# A nanobody interface on the carrier domain of hybrid PKS-NRPS synthetase 1

## The covered surface

The nanobody covers a surface of helices and loops on the carrier domain of hybrid PKS-NRPS synthetase 1 from Dothistroma septosporum, where an aromatic patch lies beside acidic and small polar residues.

Target sequence: SADQLVEAEVLRIWREVLGEEAHLDSESDFFSVGGDSLLVIKLQAGIKALMGLSISLAELYETSTLREMAEKMASVR

Starting nanobody (VHH, 115 residues): QLQLVESGGGLVQAGGSMRLSCAASRNIGIGVMGWHRQAPGKQRELVAKISSTSIYYADSVKGRFTISRDNTKNTVYLQMNSLKVEDTAVYYCAAFDFYDPRYYWGQGTQVTVSS

Backbone model:
């Protein structure tokens, strides 16, 4: 589905930013799995560079699970 | 700086209930507060979070856990009902403060559910 395609895009960026493969699924939370305030800035930059989307840090903190973040990206595209 | 202090953990029988509290050192009414947990040998996971506009629950706790916030006390709560052995974990309070955009963690409180 379109939502699953966006989730796959976001997941690829998460893997790039987090550096090591963790067990990640739709319920994974960026901060639970090792993300932090520095890495969220890298995530924001990655989303802009790879998806062309400008998303605030506050929005990323609020939509911190993979599913939520993908839904947010889909809604603003 | 923001300090988060958890309380309320301990030992409880399966099927029982327990309430966790997390007191923030100042008001974070426009931020996000939540509970994460880490069971032995497992990756840390989000349990529930609350903002001014939304509440989120992990699928594993929906219908059993309720997150709530008392802004007059700068405190977030996690009411845990129908507890299972697999809910055994260290539970961490976490928060994002919009005015100091950092993600803060508490020290954690142990919850042990025995059969």
């Amino acid at each position: 589905s379109a939502d699953q395609l966006v989730e796959a895009e976001v997941l690829r960026i998460w893997r790039e930013v987090l550096g090591e493969e963790a067990h990640l699924d739709s319920e994974s939370d960026f901060f639970s799995v090792g993300g932090d305030s520095l890495l969220v800035i890298k995530l924001q930059a990655g989303i802009k560079a790879l998806m062309g989307l400008s998303i605030s840090l506050a929005e990323l903190y609020e939509t911190s699970t993979l599913r939520e973040m993908a839904e947010k990206m889909a809604s603003v595209r | 700086q923001l300090q988060l202090v958890e309380s309320g953990g301990g030992l409880v029988q399966a099927g029982g209930s327990m309430r966790l509290s997390c007191a923030a050192s100042r008001n974070i009414g426009i931020g996000v507060m939540g509970w994460h947990r880490q069971a032995p040998g497992k990756q840390r996971e989000l349990v529930a979070k609350i903002s001014s506009t939304s509440i989120y629950y992990a699928d594993s706790v929906k219908g059993r856990f309720t997150i709530s916030r008392d802004n007059t006390k700068n405190t977030v709560y996690l009411q845990m009902n129908s507890l299972k052995v697999e809910d055994t974990a260290v539970y961490y309070c976490a928060a994002f403060d919009f005015y100091d955009p950092r993600y803060y963690w508490g020290q954690g409180t142990q919850v042990t559910v025995s059969s």

Numbering is sequential along each chain and follows no antibody scheme. All structures and effects on binding come from computation, not from experiment.

Initially, binder F96, Y103 and W105 cover the patch formed by target F31, A58 and Y61. CDR2 faces target E62, S64, T65 and E68, while the framework reaches target S32 and its neighbours. Each step mutates the best design so far, and its mutations are carried forward only where stated.

## The aromatic patch and the CDR2 face

Step 1. The T53R/Y56G/Y103P variant is predicted to bind less avidly than the starting design. Binder Y103 rests against target F31 and Y61 and forms a backbone hydrogen bond to target S37, whereas proline only packs against target D36 and S37. Glycine gives up the packing of binder Y56, and the new arginine merely grazes the target. Elsewhere, some framework hydrogen bonds disappear, although binder D59 gains a salt bridge to target R67.

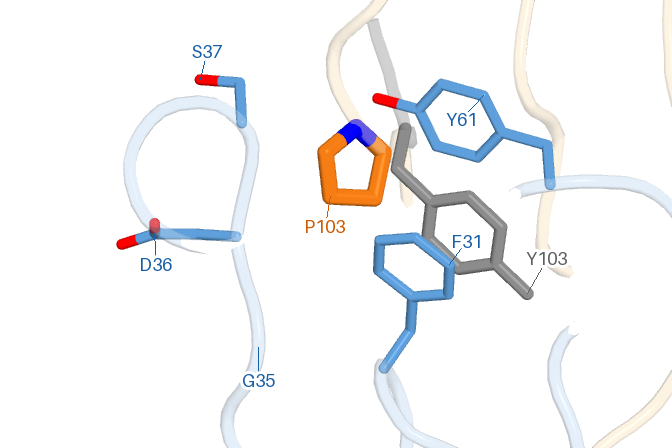
Y103P near target F31, D36, S37 and Y61, with the old side chain in gray, the new one in orange and target residues in blue. Throughout, dashed lines are the polar contacts of just the one model drawn; only those that persist from model to model count as bonds in the text.

Step 2. Under S51L/Y56K/R102K, predicted affinity goes down sharply. Binder Y56 originally lies against target T65 and E68, while binder S51 and R102 make only glancing contact. The variant cannot be placed reliably on the target, so loss of the tyrosine ring is a plausible cause only on the evidence of the old contacts.

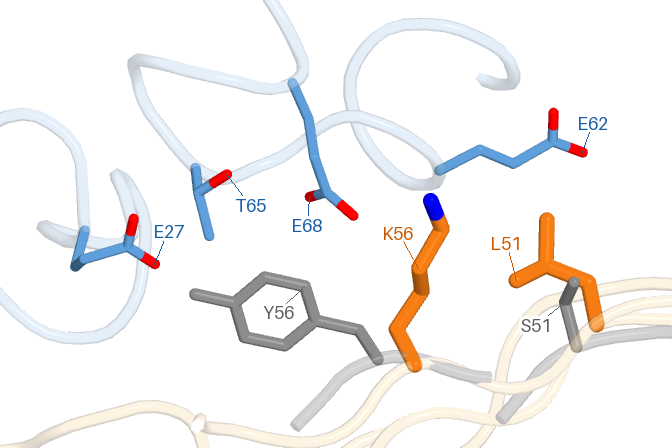
Y56K and S51L with target E27, E62, T65 and E68.

Step 3. With F96I/R102L/Y103I in place, the target is expected to be engaged far worse than by the starting design. The two binder rings that meet target Y61 both become shorter, branched side chains, which may fit the patch poorly. No dependable binding mode emerges.

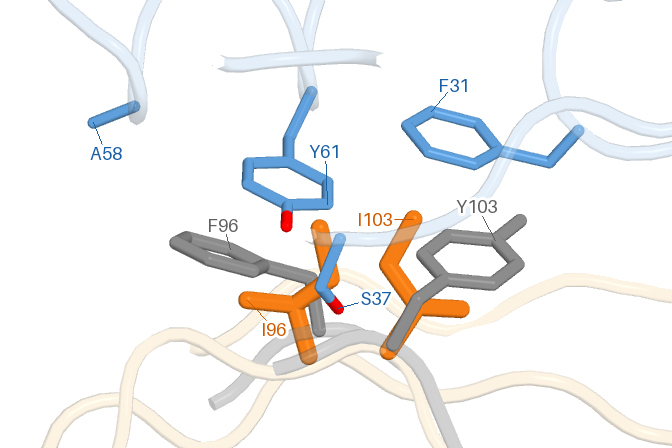
Y103I and F96I overlaid on the earlier pose, with target F31, A58 and Y61.

Step 4. For K49N/F96Y, computed affinity falls steeply. Binder K49 forms hydrogen bonds to target S64 and the target E62 backbone, and a salt bridge with target E68. Asparagine is neutral and probably too short to do the same. The modelled complex is uncertain, and any effect of the hydroxyl added by F96Y cannot be separated.

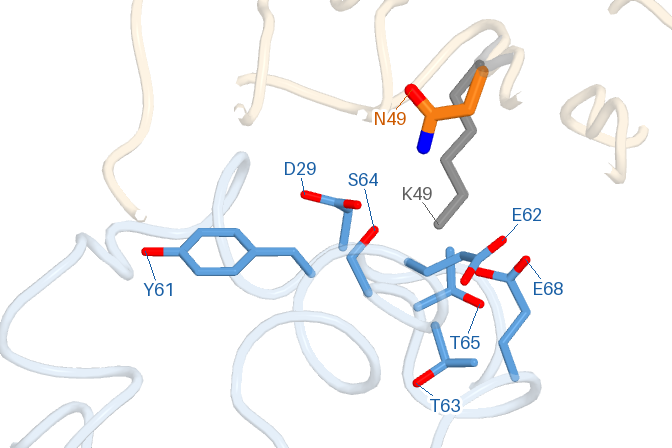
K49N overlaid on the earlier pose, with target E62, S64 and E68.

Step 5. I28D/Y56R/Y103M is predicted to undermine the interaction severely. Binder I28 has no stable contact, but both replaced tyrosines do, one on the polar surface and the other on the aromatic patch. Without a trustworthy structure, the loss cannot be divided among the mutations.

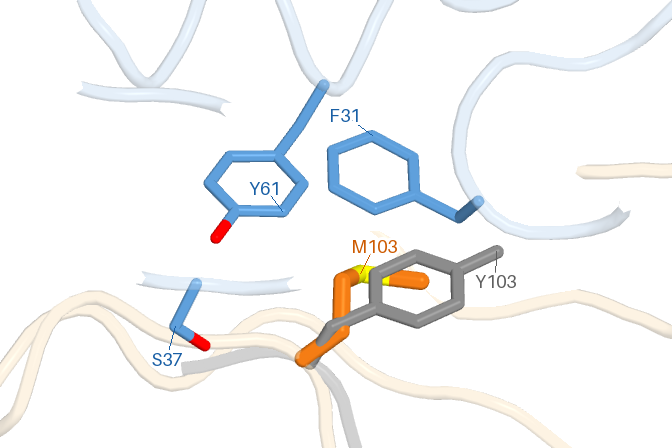
Y103M with target F31, S37 and Y61.

Step 6. R102H/Y103Q makes for a much worse predicted binder. Binder R102 is peripheral, whereas Y103 lies on the rings of target F31 and Y61. Polar glutamine is probably a poor partner for those rings, although the new contacts remain unresolved.

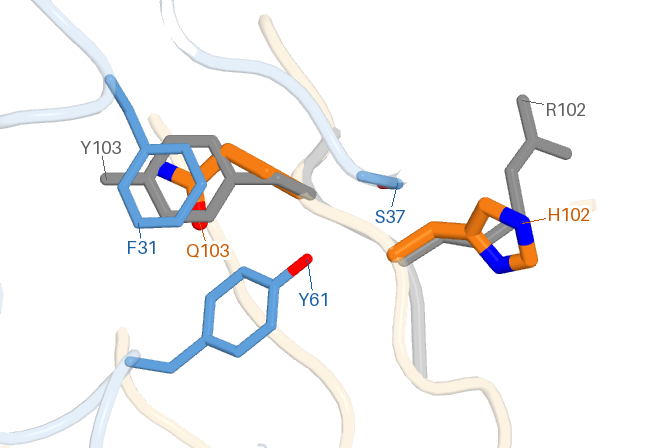
Y103Q and R102H with target F31, S37 and Y61.

## Around target T65 and E68

Step 7. The Y56M/F98W/P101T variant is expected to bind less avidly than the starting design. Methionine at binder position 56 still touches target T65 but loses target E68, which may account for the decline. The tryptophan, like the phenylalanine before it, packs only against target A58. The threonine adds a backbone hydrogen bond to target Y61.

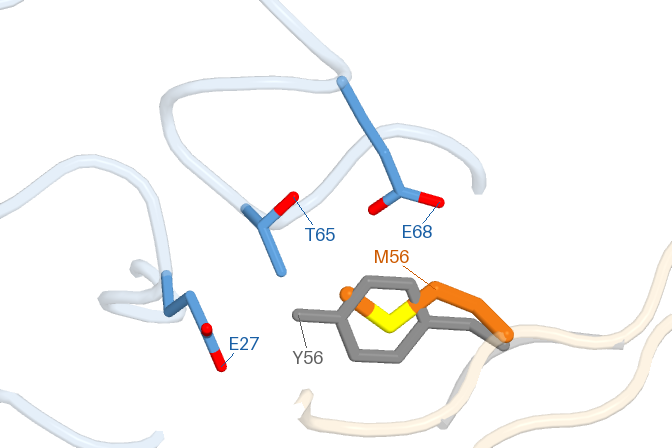
Y56M with target E27, T65 and E68.

Step 8. Under Y56L/A58Y/Y103M, modelled affinity goes down by a wide margin. Both contacting tyrosines are replaced again, and a bulky ring appears where binder A58 skims target E27. Lost packing and crowding are both possible, but the binder's placement is too uncertain to distinguish them.

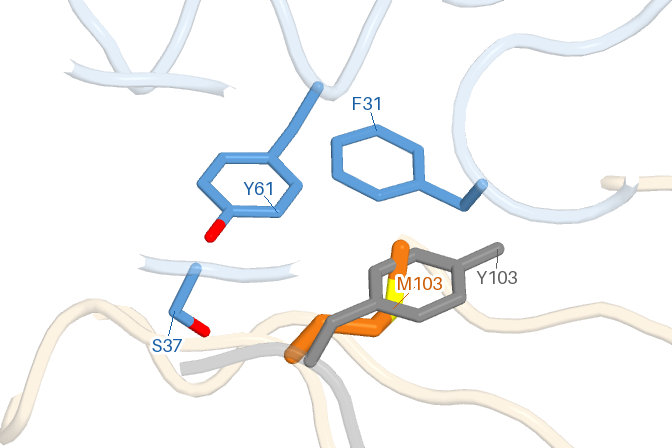
Y103M beside target F31, S37 and Y61.

Step 9. With V32M/S51M/Y56D in place, predicted engagement of the target is far worse. Binder V32 and S51, both near target E62, become larger, and aspartate brings a negative charge to where the tyrosine meets target E68. Repulsion is a reasonable inference, though no reliable complex is available to show it.

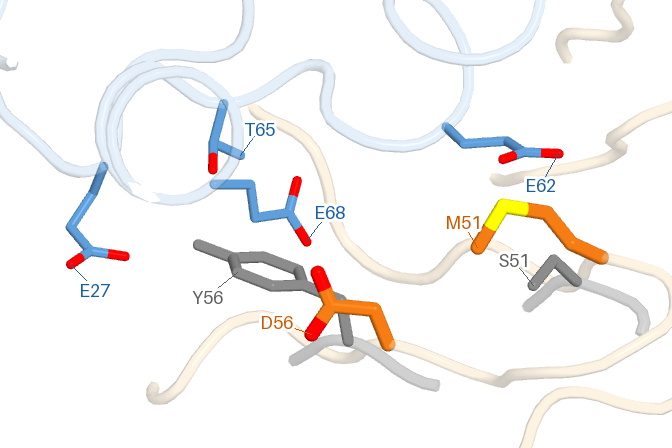
Y56D and S51M with target E27, E62, T65 and E68.

Step 10. For K49L/F96I, expected affinity falls far below that of the starting design. A leucine side chain can supply neither the hydrogen bonds nor the salt bridge of binder K49, and isoleucine removes the ring facing target A58 and Y61. Either change could explain why the variant finds no well-defined position.

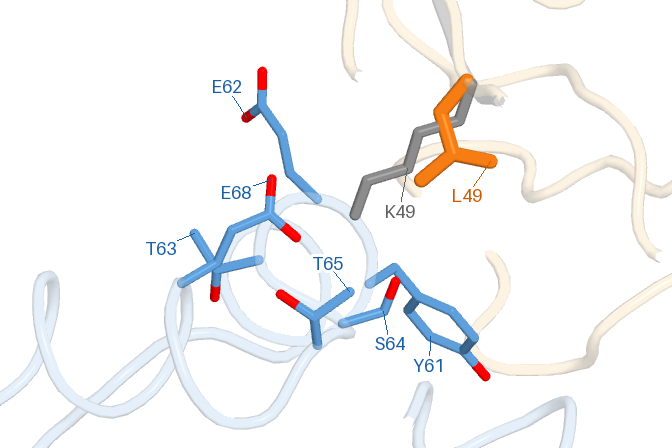
K49L overlaid on the earlier pose, with target E62, S64 and E68.

## Around target S37, Y61 and E62

Step 11. T53I/R102L/Y103F is computed to undermine the interaction. Phenylalanine preserves the contacts of binder Y103, while the isoleucine and leucine gain packing against target E62 and S37, respectively. These local contacts do not explain the result. The cost may lie in the framework, where binder Q43 and R44 lose hydrogen bonds to the target backbone.

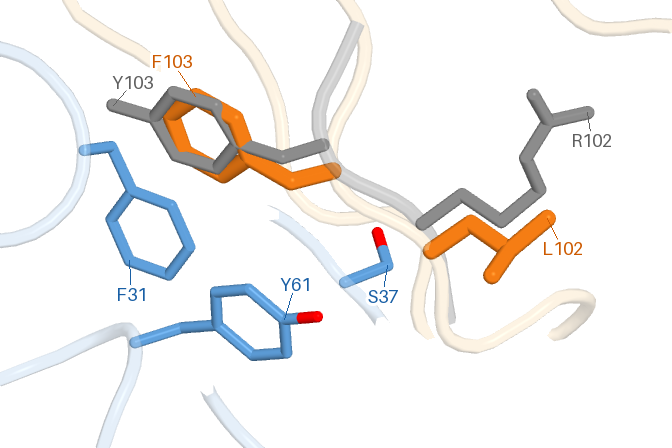
Y103F and R102L with target F31, S37 and Y61.

Step 12. V32T/S54K/P101M makes for a better predicted binder. Binder S54 has no lasting contact, but lysine reaches target E68 and forms a salt bridge. Methionine replaces a marginally engaged proline, lying against target L57 and forming a backbone hydrogen bond to target Y61. At target E62, binder T32 makes less contact than valine does, and binder S51 gains packing. The added charge plausibly suits this acidic surface, though its share is not isolated. All three mutations are carried forward.

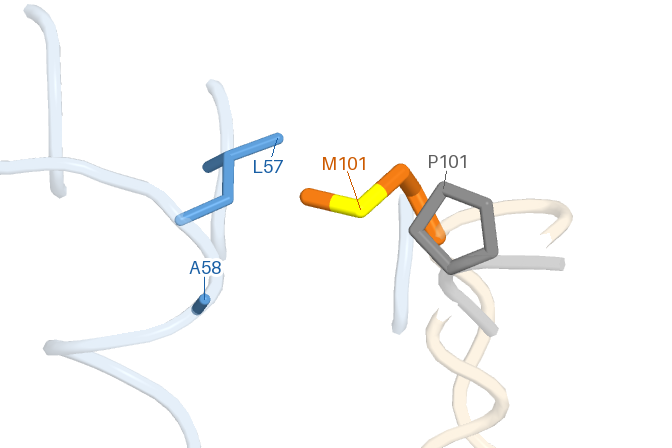
P101M with target L57 and A58.

Step 13. The K49Y/S51N/A58Y variant is predicted to bind far less avidly than the step 12 design. It removes the charge of binder K49 and alters binder S51, which now forms a hydrogen bond to target E62. No convincing complex results, consistent with disruption of this polar network.

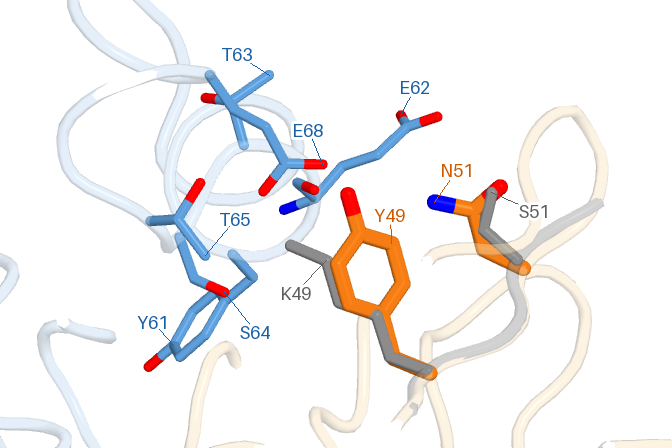
K49Y and S51N overlaid on the earlier pose, with target E62, S64 and E68.

## Target E27, E68 and the CDR3 contacts

Step 14. Under A58R/Y103M, predicted affinity goes up. Where binder A58 only brushes target E27, arginine lies along it and forms a salt bridge. Methionine maintains packing against target F31 and Y61, although the backbone hydrogen bond to target S37 is lost. The new charge pair may drive the gain, and the losses in steps 5 and 8 may owe more to the accompanying mutations than to Y103M. Both mutations are retained.

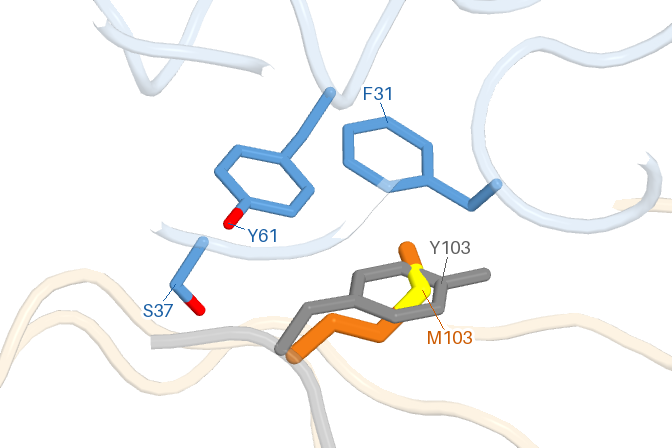
Y103M near target F31, S37 and Y61.

Step 15. With K49A/R58Q in place, the target is expected to be engaged far worse than by the best design so far. Neutral side chains replace the binder's charged groups at these sites, ruling out their salt bridges to target E68 and E27. The binding mode becomes uncertain even though binder K54 is still present.

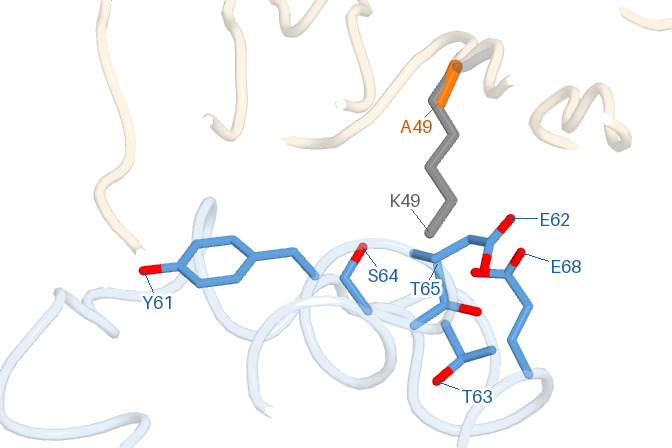
K49A overlaid on the earlier pose, with target E62, S64 and E68.

Step 16. For K49Q/Y56D/M103F, computed affinity falls sharply. Near target E68, the binder loses a positive charge and gains a negative one. This seems a likelier cause than restoring a ring opposite target F31 and Y61, but the new contacts cannot be established.

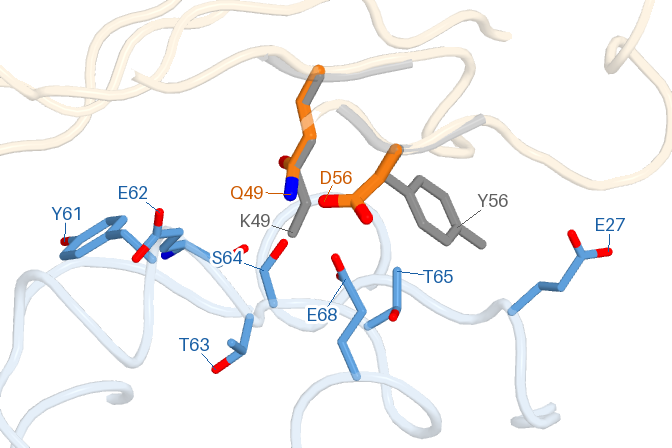
K49Q and Y56D overlaid on the earlier pose, with target E62, S64, T65 and E68.

Step 17. I28D/F96Y/R102V is predicted to reinforce the interaction. Binder D28 makes no stable contact, Y96 covers target A58 and Y61 as phenylalanine does, and V102 touches target S37 less than arginine does. Binder Q43 gains a hydrogen bond to the target H23 backbone, while binder M101 leaves target L57. These contacts offer no clear explanation. The three mutations are kept, and their tolerance here points toward K49N in step 4 and Y56R in step 5 as the harmful changes, albeit in a different background.

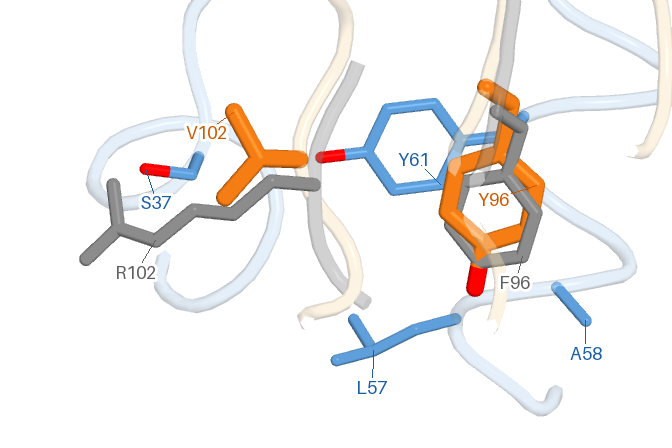
F96Y and R102V with target S37, L57, A58 and Y61.

Step 18. K54R/R58A/M101L makes for a much worse predicted binder. Despite conserving the charge, arginine at binder position 54 loses the salt bridge to target E68, and alanine forfeits the one to target E27. Leucine keeps the backbone hydrogen bond to target Y61. The missing charge pairs probably contribute, along with hydrogen bonds lost from binder Q43 and R44.

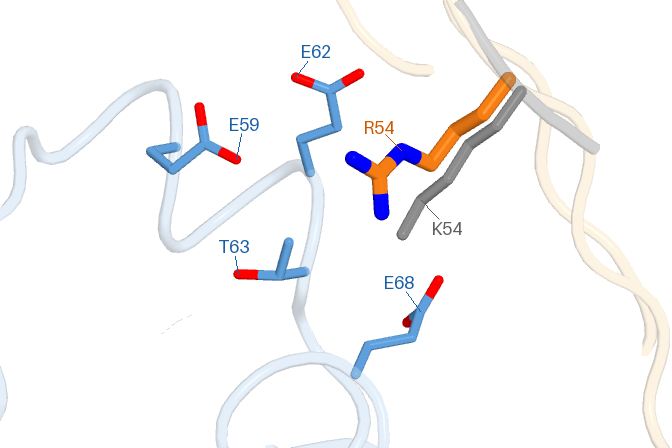
K54R with target E59, E62, T63 and E68.

Step 19. The K49N/K54H/M103Y variant is expected to bind far less avidly than the best design so far. Both binder lysines that pair with target E68 give way to shorter, largely neutral residues, while position 103 regains its original tyrosine. The complex is poorly defined, and lost charge complementarity is the likely reason.

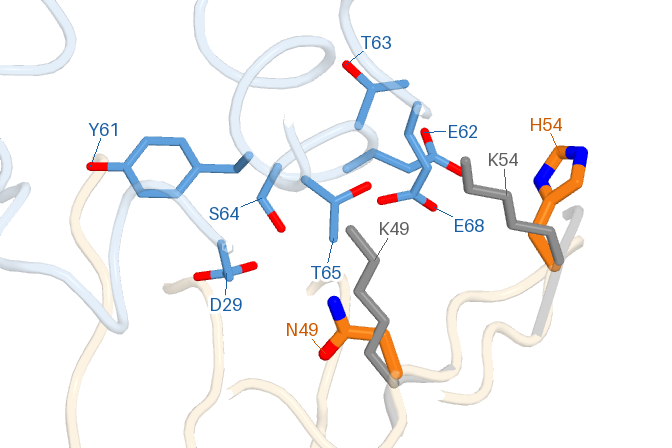
K49N and K54H overlaid on the earlier pose, with target E62, S64 and E68.

## The whole interface

The best design overall is that of step 17, carrying I28D/V32T/S54K/A58R/F96Y/P101M/R102V/Y103M. Its interface is modelled with confidence, and it is predicted to bind far better than the starting nanobody.

Final sequence: QLQLVESGGGLVQAGGSMRLSCAASRNDGIGTMGWHRQAPGKQRELVAKISSTKIYYRDSVKGRFTISRDNTKNTVYLQMNSLKVEDTAVYYCAAYDFYDMVMYWGQGTQVTVSS

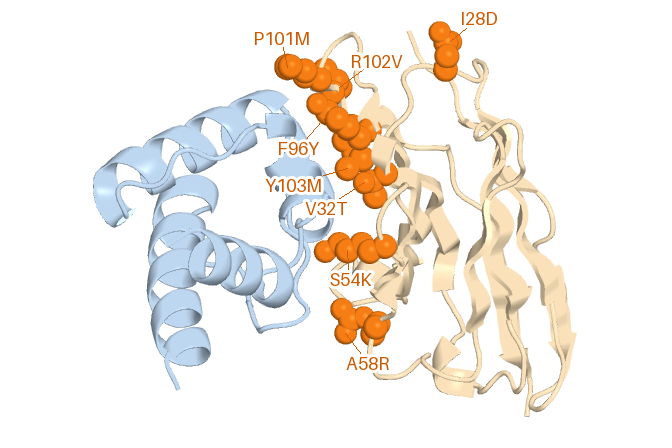
The final complex, with the target in pale blue, the binder in pale orange and side chains that differ from the start as orange spheres.

Because mutations are always made in groups, preferences at single positions remain inferences. The predictions favor a positively charged CDR2, with binder K49 and K54 paired to target E68 and binder R58 to target E27. They also favor tyrosine at binder position 56, against target T65 and E68. Small polar side chains at binder S51 and T53 supply hydrogen bonds to target E62.

On the aromatic patch, the favored designs have a ring at binder position 96 and a sizeable packing side chain, such as methionine, at 103, alongside W105. Their framework takes part as well, with binder H36, R44 and L46 bonding to target S32.

The predictions argue most consistently against replacing binder K49 or Y56, since every variant that does so fares worse. They also discourage acidic residues facing target E68, isoleucine at binder position 96, and proline, isoleucine or glutamine at 103. Even a charge-conserving exchange such as K54R calls for caution, because a salt bridge depends on geometry as well as charge.